A minibinder against a RelE/ParE family toxin, change by change

The surface our binder covers is a patch of beta strands with helices at its margins. Isoleucines and valines give it a greasy middle, some strand backbone lies open to hydrogen bonding, and arginines and acidic residues ring the outside. It belongs to a type II toxin-antitoxin system RelE/ParE family toxin from Aurantiacibacter xanthus.

Here is the target: MLAKNVQLCDRGMRLIGRPLLLRMAEDADENLQDDLRAFAAEVETASWNSSKSLKRAFPEARIEGRRALVDLDERHCAVIIVDYERSVTVVEYAGLRAEYQTAAATAAKSGRRK

And here is the starting binder, 80 residues forming a short opening loop and two helices: VSIFTEEDEEFIDLIIMEYAFVIKIYKAFVKEVKKKGGSSKAKYLLKIFKWIVEKTLNELDKALDRFQERRLRRLKKKKQ

Predicted structure:
Amino acid sequence: MLAKNVQLCDRGMRLIGRPLLLRMAEDADENLQDDLRAFAAEVETASWNSSKSLKRAFPEARIEGRRALVDLDERHCAVIIVDYERSVTVVEYAGLRAEYQTAAATAAKSGRRK
Amino acid sequence: VSIFTEEDEEFIDLIIMEYAFVIKIYKAFVKEVKKKGGSSKAKYLLKIFKWIVEKTLNELDKALDRFQERRLRRLKKKKQ
């Protein structure tokens, strides 16, 4: 039995960067906390191999390259970076959607990094 | 300071690669223990190795957390 169980917890997708979700949860009401918990659980049990499978799990996700913006409620979102080949997902942002979109738009307009 | 610097992208790539590599090594070790029939010594060594892997992943989690805290500070400065 134990030798057969040496192949322990085989998760399809590894979620890292969870502290950003936890920090948001500290100031969140119970509904947002539930949404955050459900979001993390969905990602951790995912078997995504492409953006199509990610979109099936989160139909309203806004996908751009390896990034996906997933709405948590009317005002909040999580932004994740997904490496499908390595089955790793990183939380890049968790917070107000408007703030993320404004920062991203500003960065796109400048378009410069040295 | 931009939210999406090239340096940020490179760090994320590195973390993903290192995380995945450590997990790959763990899975390979588990497979080798299973091939040897799971003796008491092999199972004991697996427990020690699992502990080492978990500690390594915890250090990667900490590095990512420090990186994300720095990025959050940049976002707050940009808003101010």

All the structures and binding effects we discuss are model predictions, and none is an experimental finding. Changes are always to the binder, and each candidate is built on the running best and compared with it.

We begin with T5V+D13N+I23H. In the binder, T5 has no lasting contact, D13 forms a salt bridge with target R66, and I23 rests against target R14. The candidate comes out behind in the prediction. V5 reaches target R112 and H23 stays on R14, but N13 offers R66 only a hydrogen bond. Giving up the charge pair is a plausible cost, though the other changes may contribute.

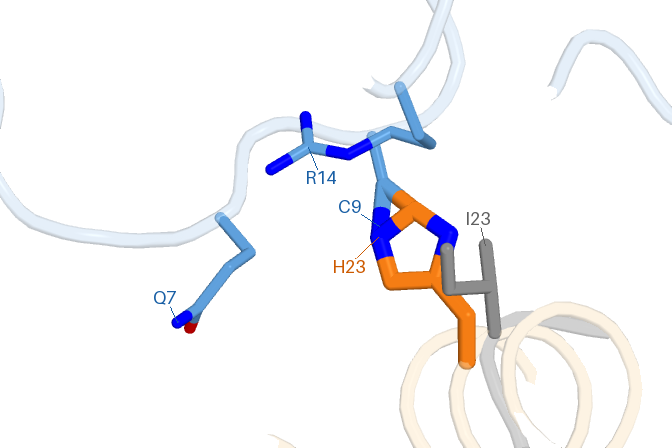
I23H near target Q7, C9 and R14, with the old side chain gray, the new one orange and target residues blue. Throughout, dashed lines are the polar contacts of just the one model drawn; the discussion ignores those that don't recur across predictions.

Next is I12V+I16L, on the first helix. Binder I12 touches target V90, while binder I16 lies across target D83, V88 and V90. This pair underperforms badly in silico. The model cannot place the binder reliably, so we have no new contacts to read. Both changes are conservative, which suggests that side-chain shape matters here as well as greasiness.

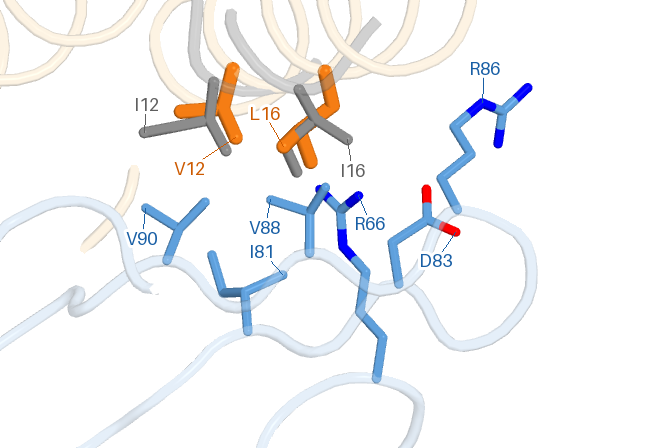
I16L and I12V near target I81, D83, V88 and V90.

F4V+Y19L replaces aromatic rings: F4 sits against target E92, and Y19 covers target R14 and I16. It is expected to hurt a great deal. V4 finds no regular partner, and L19 keeps target I16 but trades R14 for V88. Smaller aliphatic groups probably cover these surfaces less well, though we cannot divide the blame.

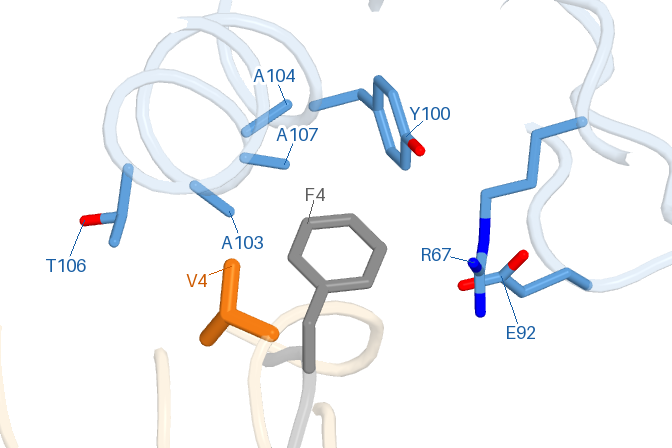
F4V near target R67, E92 and Y100.

On the second helix we have N58Q+Q68H+E69K. N58 is largely free of the target, Q68 touches target L20 and hydrogen bonds to the V91 backbone, and E69 pairs with target R23. The candidate comes out ahead in the prediction and becomes the running best, carrying all three changes forward. Q58 grazes target V6, H68 does what the glutamine did, and K69 puts a positive charge beside R23. That would ordinarily be unfavorable, so these contacts do not explain the gain.

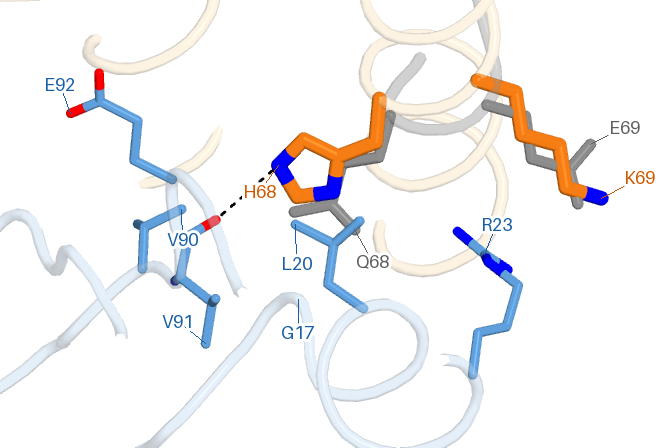
Q68H and E69K near target L20, R23 and V91.

Now take F4R+E9D. F4 here contacts target I81 and E92, and E9 bridges to target R66 and R67. The prediction is essentially unchanged, so the running best stays. R4 lies against R67 despite their like charges, and the shorter D9 bridges only to R67. A new salt bridge from binder R71 to target E92 may offset the losses.

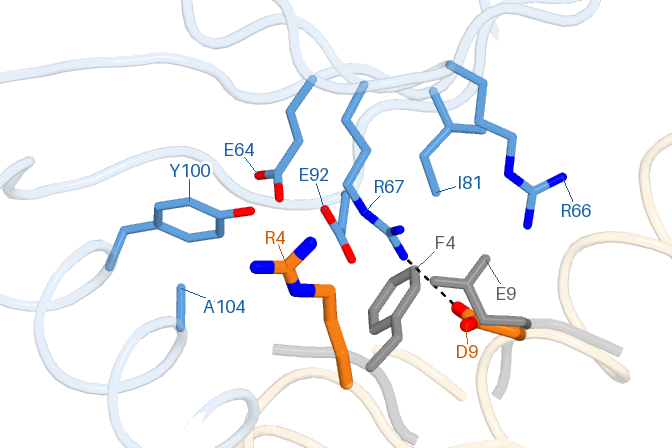
F4R and E9D near target R66, R67, I81 and E92.

V1F+D13W+L57F brings in large rings. V1 touches target A104 and makes backbone hydrogen bonds to target E64 and Y100; D13 pairs with target R66, and L57 meets target V6. In the prediction it falls far behind. No dependable binding arrangement emerges. Crowding could be responsible, as could losing the D13 salt bridge again.

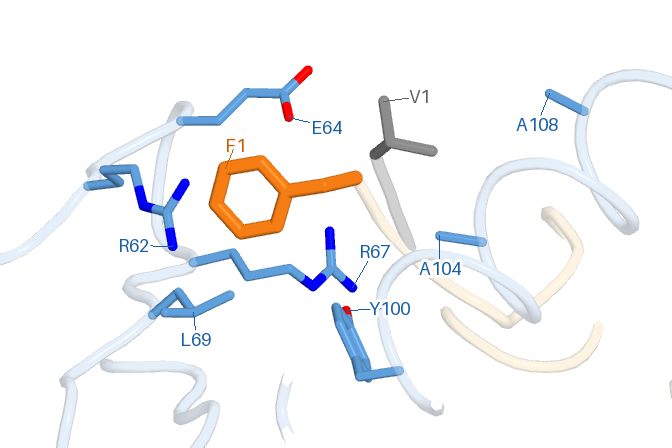
V1F near target E64, Y100 and A104.

With Y19T+K78Y, we change a tyrosine that leans on target I16 and a lysine with no consistent contact. The result underperforms by a wide margin in silico. T19 touches target R14, I16 and V88, while Y78 stays unengaged. Binder D61 now reaches target G17 and P19, hinting that the helices settle differently without the ring at 19.

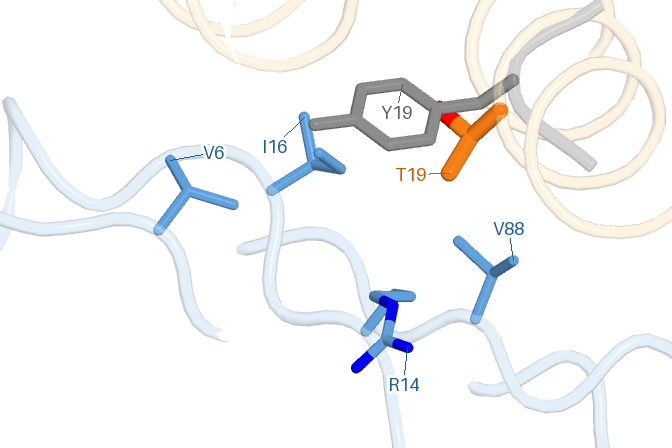
Y19T near target R14, I16 and V88.

Then comes Y19I+Y26F+L75V. Y19 lies on target I16, Y26 on target L8, and L75 just brushes target A103. These changes are expected to hurt severely. I19 contacts target I16 and V88, F26 keeps L8, and V75 loses touch. Every smaller residue tried at 19 accompanies a large drop and draws binder D61 to the target G17 backbone. The tyrosine may help set how the binder sits, although it is never changed alone.

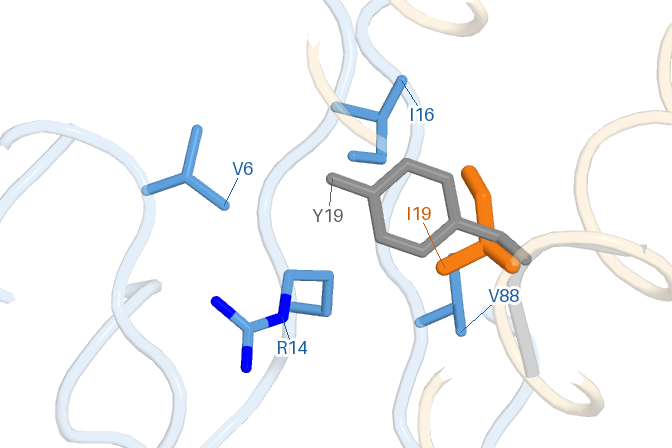
Y19I near target R14, I16 and V88.

Consider I23V+K27E+H68Q. I23 touches target R14, K27 pairs with target D10 while close to R14, and H68 contacts target L20 and the V91 backbone. In silico, it is a draw. V23 and Q68 preserve those contacts, and E27 bridges to R14 while close to D10. With opposite charges side by side on the target, reversing ours probably just swaps which one attracts and which repels.

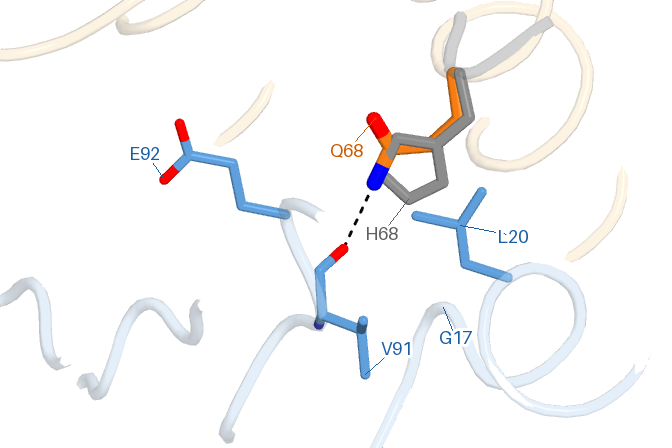
H68Q near target L20, V91 and E92.

Our next candidate is Y26F+L64E. Y26 rests on target L8, and L64 nestles among target I16, G17 and V90. It comes out far behind in the prediction, and the model finds no convincing placement. Burying a carboxylate in that nonpolar spot is the likely problem, since it must shed water without a compensating charge. Still, Y26F is not cleared.

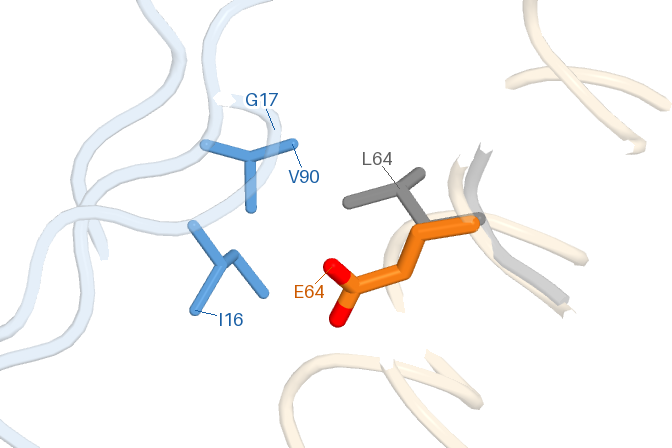
L64E near target I16, G17 and V90.

S2D+D65E alters polar contacts. S2 hydrogen bonds to target R67 and E92, while D65 touches target P19 and pairs with R23. A large loss is predicted. D2 only skims target T106, A107 and S110, and E65 keeps P19 without the salt bridge. Binder V1 and I3 also lose backbone hydrogen bonds to target E64 and E92. Repulsion between the new aspartate and E92 may be displacing the opening loop.

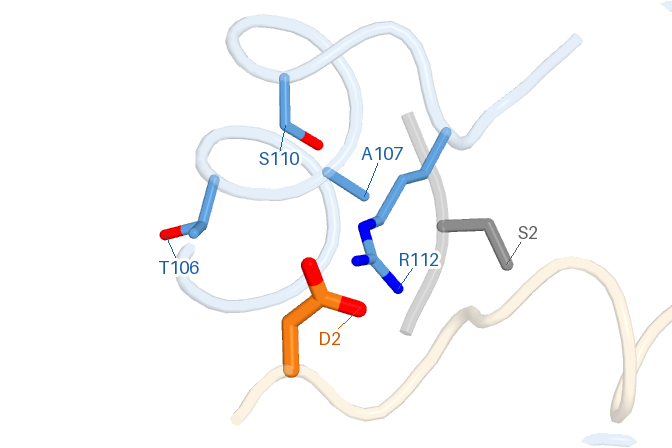
S2D near target T106, A107, S110 and R112.

We turn to I15M+I16T+L64Y. Binder I15 grazes target I16; binder I16 contacts target D83, R86, V88 and V90; and L64 touches target I16, G17 and V90. The candidate finishes level in the prediction and is not kept. M15 remains marginal and T16 loses V90, while Y64 retains the leucine's contacts and adds a hydrogen bond to the target V91 backbone. A loss and a gain may be cancelling.

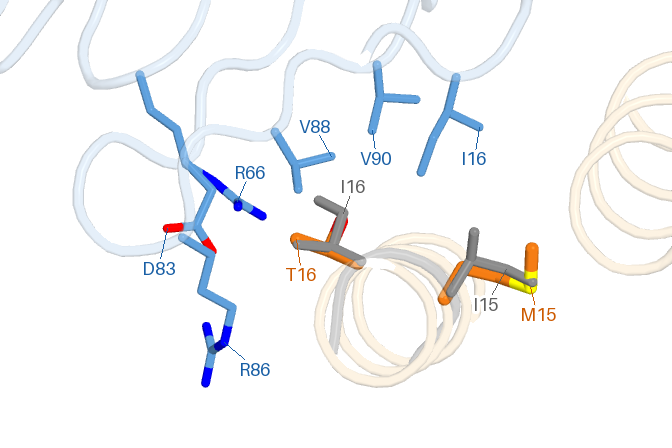
I16T and I15M near target I16, D83, R86, V88 and V90.

In V22T+K27R, the valine has no regular target partner, and the lysine forms a salt bridge with target D10. This is expected neither to help nor to hurt. T22 remains unengaged. R27 still touches D10 but exchanges the bridge for a hydrogen bond to the target C9 backbone, so this edge seems tolerant.

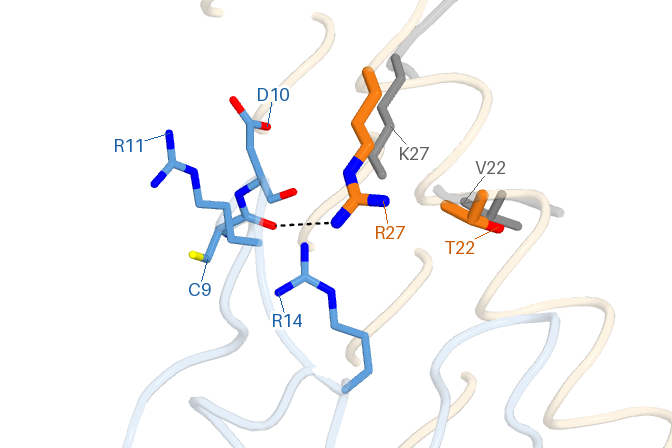
K27R and V22T near target C9, D10 and R14.

What about L57Y+L64I? L57 contacts target V6, and L64 sits on target I16, G17 and V90. The pair strongly underperforms in silico. Y57 moves onto target R14, L15 and I16, while I64 loses target I16. Binder I23 also leaves target R14, and binder H68 loses its backbone partner, V91. The bulkier 57 may reach its new neighbors by disturbing the existing fit, and the branched 64 may add to that.

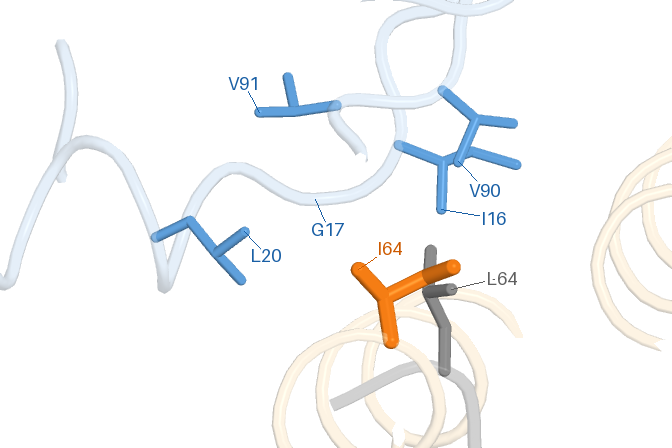
L64I near target I16, G17 and V90.

I16N+Y26I+K69Y spans both helices. Binder I16 covers target D83, R86, V88 and V90, Y26 touches target L8, and K69 is near target R23. The prediction puts it far behind. The binder sits differently, with N16 hydrogen bonding to target R14 and the R86 backbone, I26 still on L8, and Y69 unengaged. An amide probably suits the valine patch poorly, though the shift makes attribution difficult.

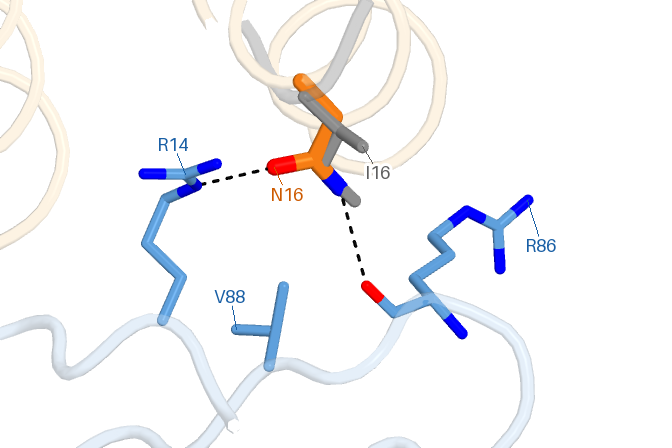
I16N near target R14, R86 and V88.

Now we have E7K+L64Y. E7 has no persistent target contact, and L64 occupies its site on target I16, G17 and V90. This candidate outperforms the running best in silico and takes its place, with both changes kept. K7 is also unengaged. Y64 holds the leucine's contacts and again hydrogen bonds to the target V91 backbone, while binder H68 switches to the backbone of target E92. A nonpolar ring with a polar tip appears well suited here, and this time binder I16 is intact. We cannot rule out a contribution from K7.

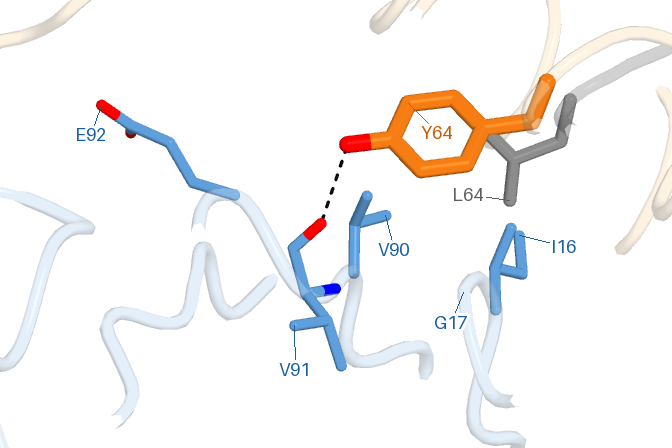
L64Y near target I16, G17, V90 and V91.

K78D+K79L changes the binder's far end, where both lysines brush target T106 and K78 also skims S110. The predicted outcome is about the same. D78 contacts target A103 and T106 and pairs with R112, and L79 meets target E99, T102 and A103. Binder L75 meanwhile loses target T106 and A107, so contacts may simply be redistributed.

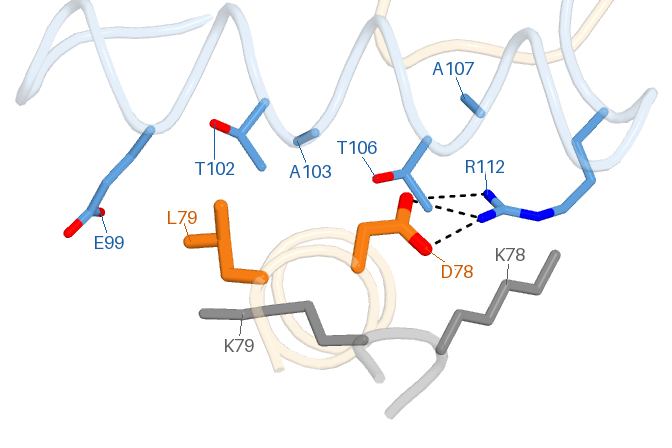
K78D and K79L near target E99, T102, A103, T106 and R112.

In L57M+K79L, the leucine starts against target V6 and the lysine lightly touches target T106. Neither design pulls ahead in the prediction. M57 loses regular contact, while L79 lies against target T102 and T106. Either these effects balance, or both are small.

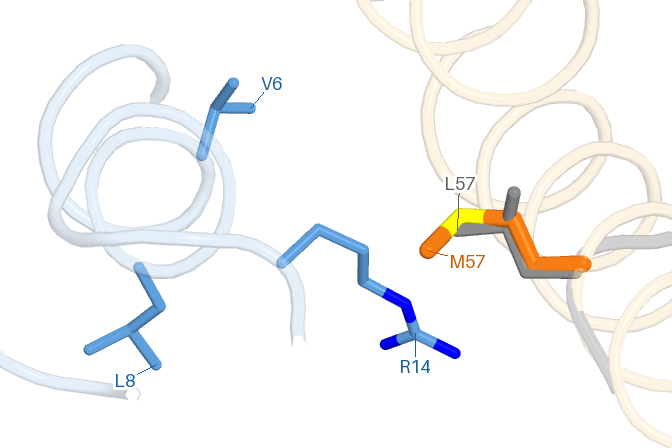
L57M near target V6, L8 and R14.

The best design overall is therefore the start plus E7K+N58Q+L64Y+Q68H+E69K. It comes out far ahead of the starting binder in the prediction, with a confidently modelled interface.

Its sequence is: VSIFTEKDEEFIDLIIMEYAFVIKIYKAFVKEVKKKGGSSKAKYLLKIFKWIVEKTLQELDKAYDRFHKRRLRRLKKKKQ

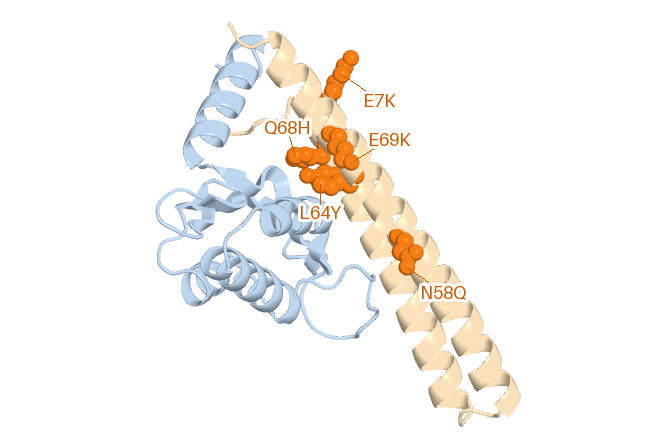
The whole final complex, with the target pale blue, the binder pale orange and side chains that differ from the start as orange spheres.

So what does this target want? Remembering that the changes always come in groups, the predictions favor a shape-matched, mostly nonpolar center. That means isoleucines at binder 12 and 16 over target I81, V88 and V90, tyrosine at 19 over target R14 and I16, and tyrosine at 64, covering target I16, G17 and V90 while bonding to the V91 backbone. At binder 68, histidine or glutamine can touch target L20 and hydrogen bond to the strand.

Around that center, they favor acids at binder 9 and 13 facing target R66 and R67, aspartate at 65 facing target R23, and serine at 2 in a loop that stays against target E64 and E92. Binder positions 22, 27, 78 and 79 look more forgiving. What the predictions caution against is shrinking binder 19, putting leucine or asparagine at 16, an acid at 2 or 64, isoleucine at 64, or an aromatic ring at 57.